Scientist: The target is the flagellar protein FlbD from Acidobacteriota, possibly just one domain of it. The site spans strands, loops and a helical stretch.

The target sequence is MIELTRLNGSALVVNSDLIKYAEASPDTTLTLVNGEKLVVLESCDEVVARVSAHRARLLADAAKLFPAGSAAAIAFASAMRVLDAEQAQQEPSTGSNIDGVHRRRKADY

The starting nanobody is QWQLVESGGGLVQAGGSLRLSCTASGFTFSFNAEGWYRQTAGNEREWVALITSGGRANYADSVKGRFTISRDNAKNTVYLQMNSLKPEDTAVYYCTAIYTSARLPRRYQYWGQGTPVTVSS

Colleague: Numbering is sequential along each chain, with no antibody scheme. All structures and outcomes here are computed predictions, plausible but unverified by experiment.

Scientist: What does R103Q do in the binder's CDR3?

Colleague: The starting design has no reliable pose, so the arginine's contacts are unknown. The mutant ranks better and becomes the parent sequence. Its glutamine makes no steady contact, leaving the gain unexplained.

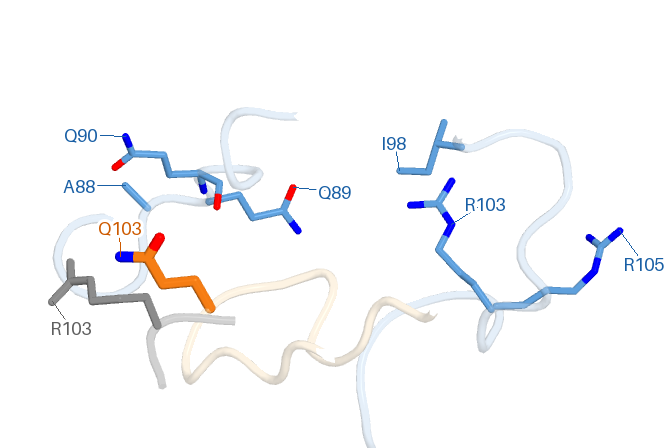
R103Q is shown with the old side chain gray, the new one orange, and target residues including Q89, Q90 and I98 blue. The close-ups each come from a single predicted structure, whose polar contacts are dashed; the text follows the consensus of the predictions, so the two can differ.

Scientist: And T28P, in CDR1?

Colleague: T28 has no consistent partner on the target. The mutation is predicted to be deleterious, and the design loses its defined pose. Proline may restrict the loop's backbone unfavorably.

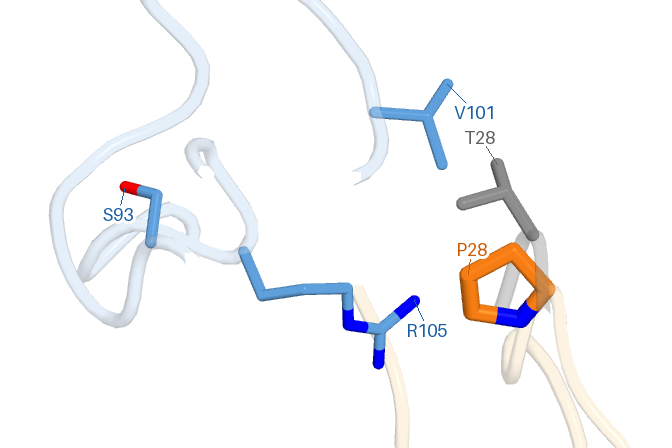
T28P appears with target S93, V101 and R105.

Scientist: What about G54N/R107K?

Colleague: In CDR2, G54 grazes target P26 and D27. In CDR3, R107 packs against target T5 and hydrogen-bonds to it and to the target's G9 backbone. The pair is expected to enhance affinity and is carried forward. In a shifted pose, N54 rests against P26 and hydrogen-bonds to its backbone and to D27, while K107 keeps the T5 packing and G9 bond. The asparagine's new bonds are a plausible cause, but neither mutation is tested alone.

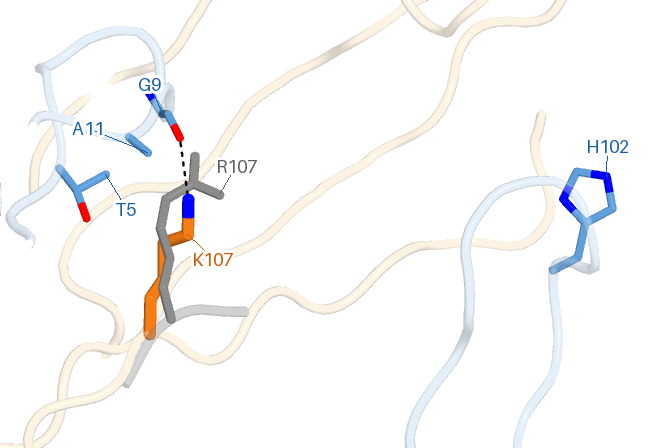
R107K is shown with target T5, G9 and A11.

Scientist: How does R56N/P105E fare?

Colleague: R56 in CDR2 lies against target L7, and P105 in CDR3 brushes target Q87. The change is predicted to be neutral, so the parent sequence stays. The pose moves, N56 hydrogen-bonds to target D27, and E105 forms a salt bridge with target R57. Binder R106 loses its backbone hydrogen bond to target R50, perhaps offsetting those gains.

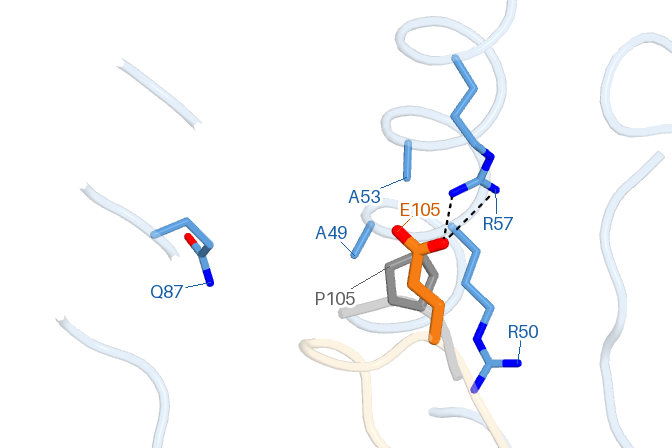
P105E appears with target R50, R57 and Q87.

Scientist: What happens with L50E/R106K?

Colleague: L50 in CDR2 packs against target N8, and R106 in CDR3 makes that backbone bond to target R50. This design ranks far worse, with no dependable pose. Burying a charge where leucine sits could be costly, though the lysine may contribute.

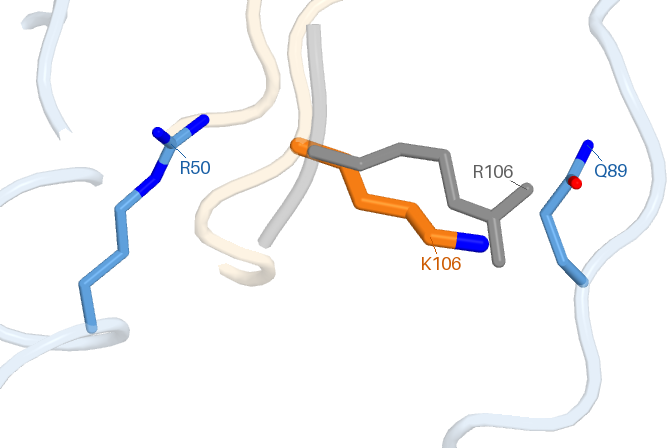
R106K is overlaid on the earlier design's pose, with target R50 and Q89.

Scientist: And N58M/T100R?

Colleague: N58 in CDR2 contacts target L7. T100 in CDR3 packs against target E42 and hydrogen-bonds to target E46. The pair is predicted to be strongly deleterious, and the binder cannot be placed reliably. Arginine might seem suited to those acids, but it may be too long for this spot, and methionine's share is unknown.

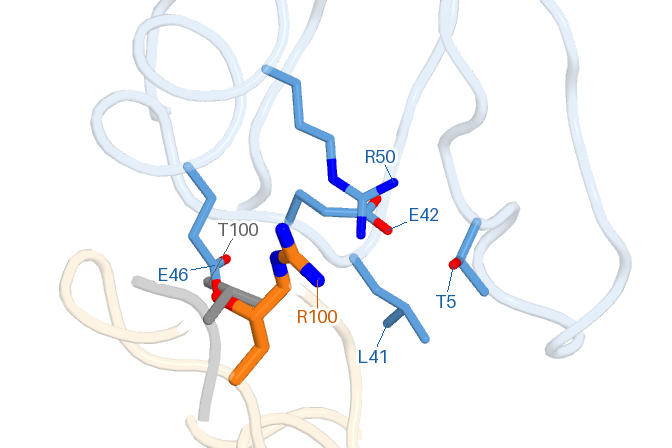
T100R is shown with target L41, E42 and E46.

Scientist: What about R56N/P105L?

Colleague: Again, R56 starts against target L7 and P105 just reaches target Q87. This design outperforms the parent sequence in silico and replaces it. N56 bonds to target D27, while L105 packs against target A49 and R50 and takes over the backbone bond to R50 from binder R106. The shifted pose also brings binder T52 onto target L7 and binder Y110 onto target I98. Only position 105 differs from R56N/P105E, so leucine is favored over glutamate, probably because it suits the helix's alanine and the nonpolar stem of its arginine.

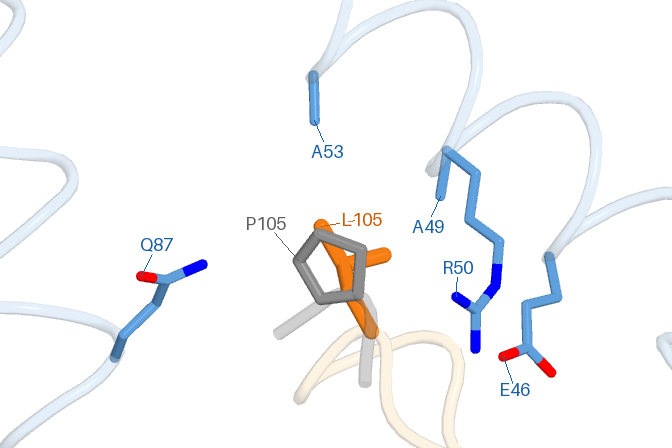
P105L appears with target A49, R50 and A53.

Scientist: What does Y110D do in CDR3?

Colleague: It removes the ring that leans on target I98, and it is expected to reduce affinity. Aspartate finds no lasting partner, the pose shifts, and binder L105 loses its backbone bond to target R50. A short, charged side chain is presumably a poor match for isoleucine.

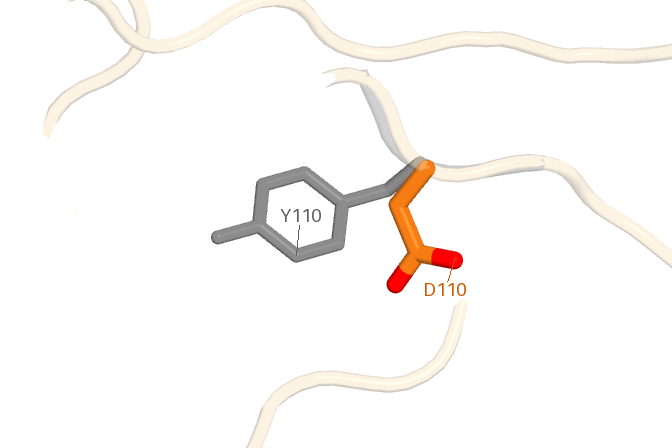
Y110D is shown with the old binder overlaid on the new pose and no target residue close enough to draw.

Scientist: How about T100Y/A102R, both in CDR3?

Colleague: T100 engages target E42 and E46, and A102 also sits against E46. The design underperforms badly in silico and has no credible pose. Both side chains grow considerably, so crowding is a reasonable guess, though either could be responsible.

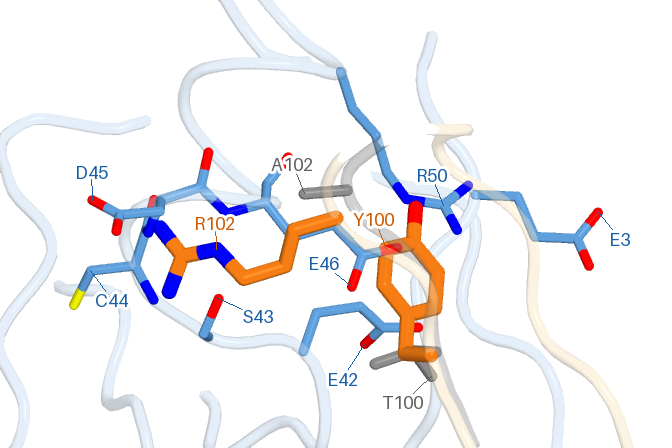
T100Y/A102R is overlaid on the earlier design's pose, with target E42, D45 and E46.

Scientist: And N32R/A33L, in CDR1?

Colleague: N32 hydrogen-bonds to the backbone of target L41, and A33 packs against that residue. The pair is expected to reduce affinity sharply. Both new residues touch L41, R32 makes a salt bridge with target E46, and L33 reaches target L7. However, the pose moves, costing binder T100 its packing on target E42 and binder L105 its bond to target R50. The larger residues may gain their contacts by displacing CDR3.

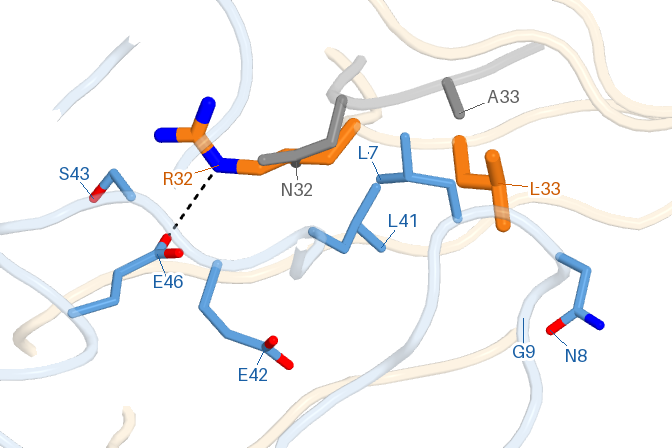
N32R/A33L appears with target L7, L41 and E46.

Scientist: What comes of L50S/Y108I?

Colleague: L50 rests on target N8, while Y108 in CDR3 only skims target G100. The design ranks worse. S50 hydrogen-bonds to the target's L7 backbone, and I108 has no steady contact. As the binder shifts, its L105 loses the bond to target R50 and its Y110 leaves target I98. The new bond apparently cannot repay those losses.

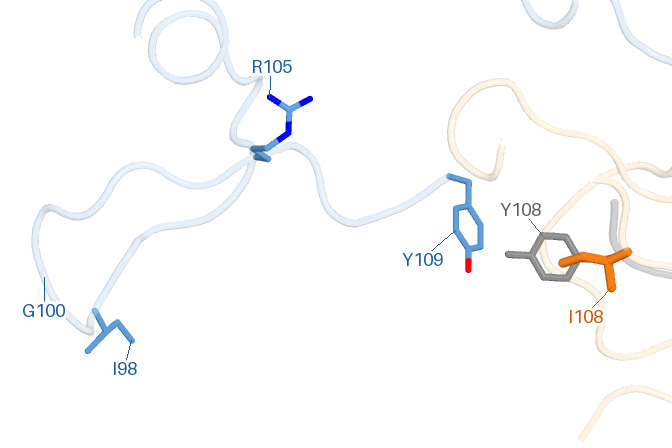
Y108I is shown with target I98 and G100.

Scientist: What about N56K/N58W, in CDR2?

Colleague: N56 bonds to target D27, and N58 lies against target L7. These mutations are predicted to be highly deleterious. Lysine hardly reaches D27 despite its opposite charge, and tryptophan stays on L7. In the altered pose, binder T52 and Y110 lose their packing on target L7 and I98, and binder L105 loses its backbone bond. The added bulk may push the binder out of position.

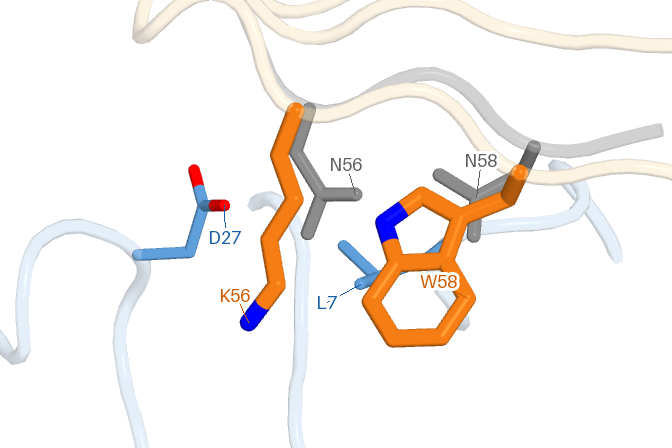
N56K/N58W appears with target L7 and D27.

Scientist: How does N32P/R106P do?

Colleague: N32 bonds to the target's L41 backbone. Binder R106 now forms a salt bridge with target E91, although it sits near the like charge of target R105. The design underperforms in silico. P32, which cannot donate a hydrogen bond, only grazes L41. P106 packs against target E3 and joins binder S101 and Q103 in backbone bonds to target R50, while binder L104 meets target A53. But binder A102 and L105 lose their packing on the helix, which may matter more than the added bonds.

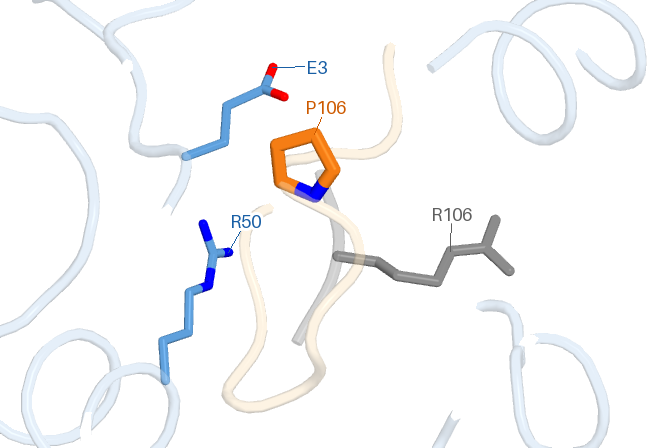
R106P is shown with target E3 and R50, with the old binder overlaid on the new pose.

Scientist: And S53R/A102L?

Colleague: S53 in CDR2 has no regular partner, and A102 touches target E46. The pair is predicted to be beneficial and joins the parent sequence. R53 has no steady contact either, while L102 spans target D45 and E46. The pose shifts, and binder Y110 leaves target I98. Broader packing along the helix may explain the gain, although a contribution from R53 cannot be excluded.

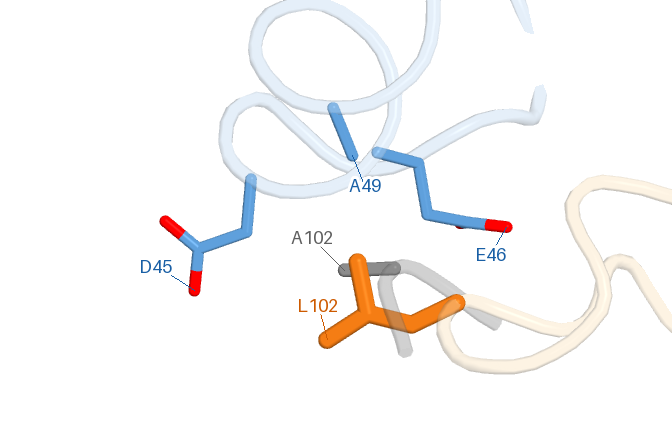
A102L appears with target D45, E46 and A49.

Scientist: What does F29L/Y110H do?

Colleague: Neither F29 in CDR1 nor Y110 in CDR3 now touches the target consistently. The design ranks worse. The replacements make no steady contact, yet the pose moves and binder L105 loses its bond to target R50. Direct contacts at the mutated positions do not explain this.

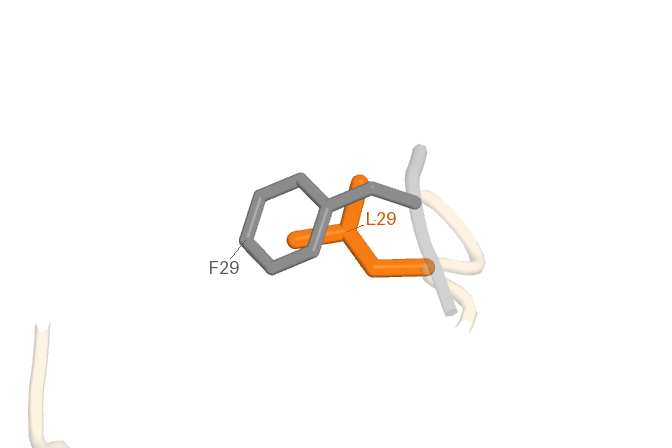
F29L is shown with the old binder overlaid on the new pose and no target residue within drawing range.

Scientist: How about N54F/N58Y, in CDR2?

Colleague: N54 packs against and hydrogen-bonds to target P26 and D27, and N58 contacts target L7. The mutations are expected to reduce affinity. The rings preserve that packing, but phenylalanine cannot supply those hydrogen bonds. The binder shifts, its L50 replaces its T52 on L7, and its L105 loses the backbone bond. Packing alone seems insufficient here.

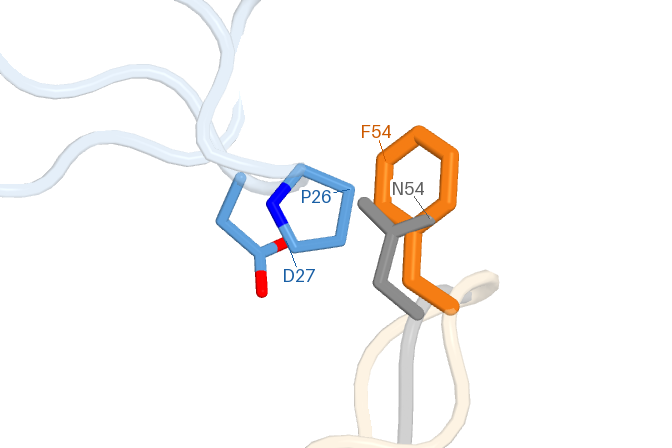
N54F appears with target P26 and D27.

Scientist: And N32I/T52Y?

Colleague: N32 bonds to the target's L41 backbone. T52 in CDR2 packs against target L7 and D27 and hydrogen-bonds to D27. This design ranks far worse and has no trustworthy pose. Lost hydrogen bonds and tyrosine's bulk are both possible causes.

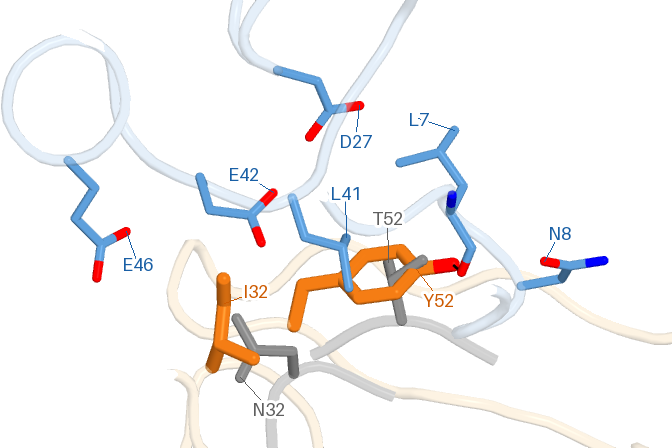
N32I/T52Y is shown with target L7, D27 and L41.

Scientist: Which design is best overall?

Colleague: The one carrying S53R/G54N/R56N/A102L/R103Q/P105L/R107K. It ranks far better than the start, with moderate confidence in its predicted interface.

Its sequence is QWQLVESGGGLVQAGGSLRLSCTASGFTFSFNAEGWYRQTAGNEREWVALITRNGNANYADSVKGRFTISRDNAKNTVYLQMNSLKPEDTAVYYCTAIYTSLQLLRKYQYWGQGTPVTVSS

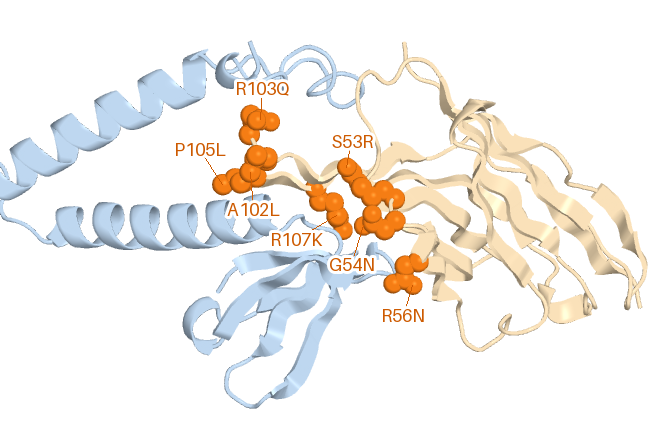
The whole final complex shows the target in pale blue, the binder in pale orange, and side chains that differ from the start as orange spheres.

Scientist: So what does this target want from a binder?

Colleague: The predictions favor compact polar residues in CDR2: T52, N54 and N56 hydrogen-bond to target D27, and N58 rests on target L7. Binder L50 and framework W47 pack against target N8, whose backbone bonds to framework Y37. Target L41 takes a backbone hydrogen bond from binder N32 and packing from binder A33 and I98.

In CDR3, they favor a small hydrogen-bonding T100 at target E42 and E46, with leucines at 102 and 105 along the helix. Binder L104 covers target P92, and binder K107 reaches target T5 and G9. The backbone bond between binder L105 and target R50 looks worth preserving, since many lower-ranked designs lose it.

They disfavor bulky replacements at binder positions 52, 58 and 100, polar ones at 50, proline at 28, and giving up N32 or Y110, though most of that evidence comes from paired mutations. A new salt bridge or hydrogen bond is not expected to help if it unseats the packing already there.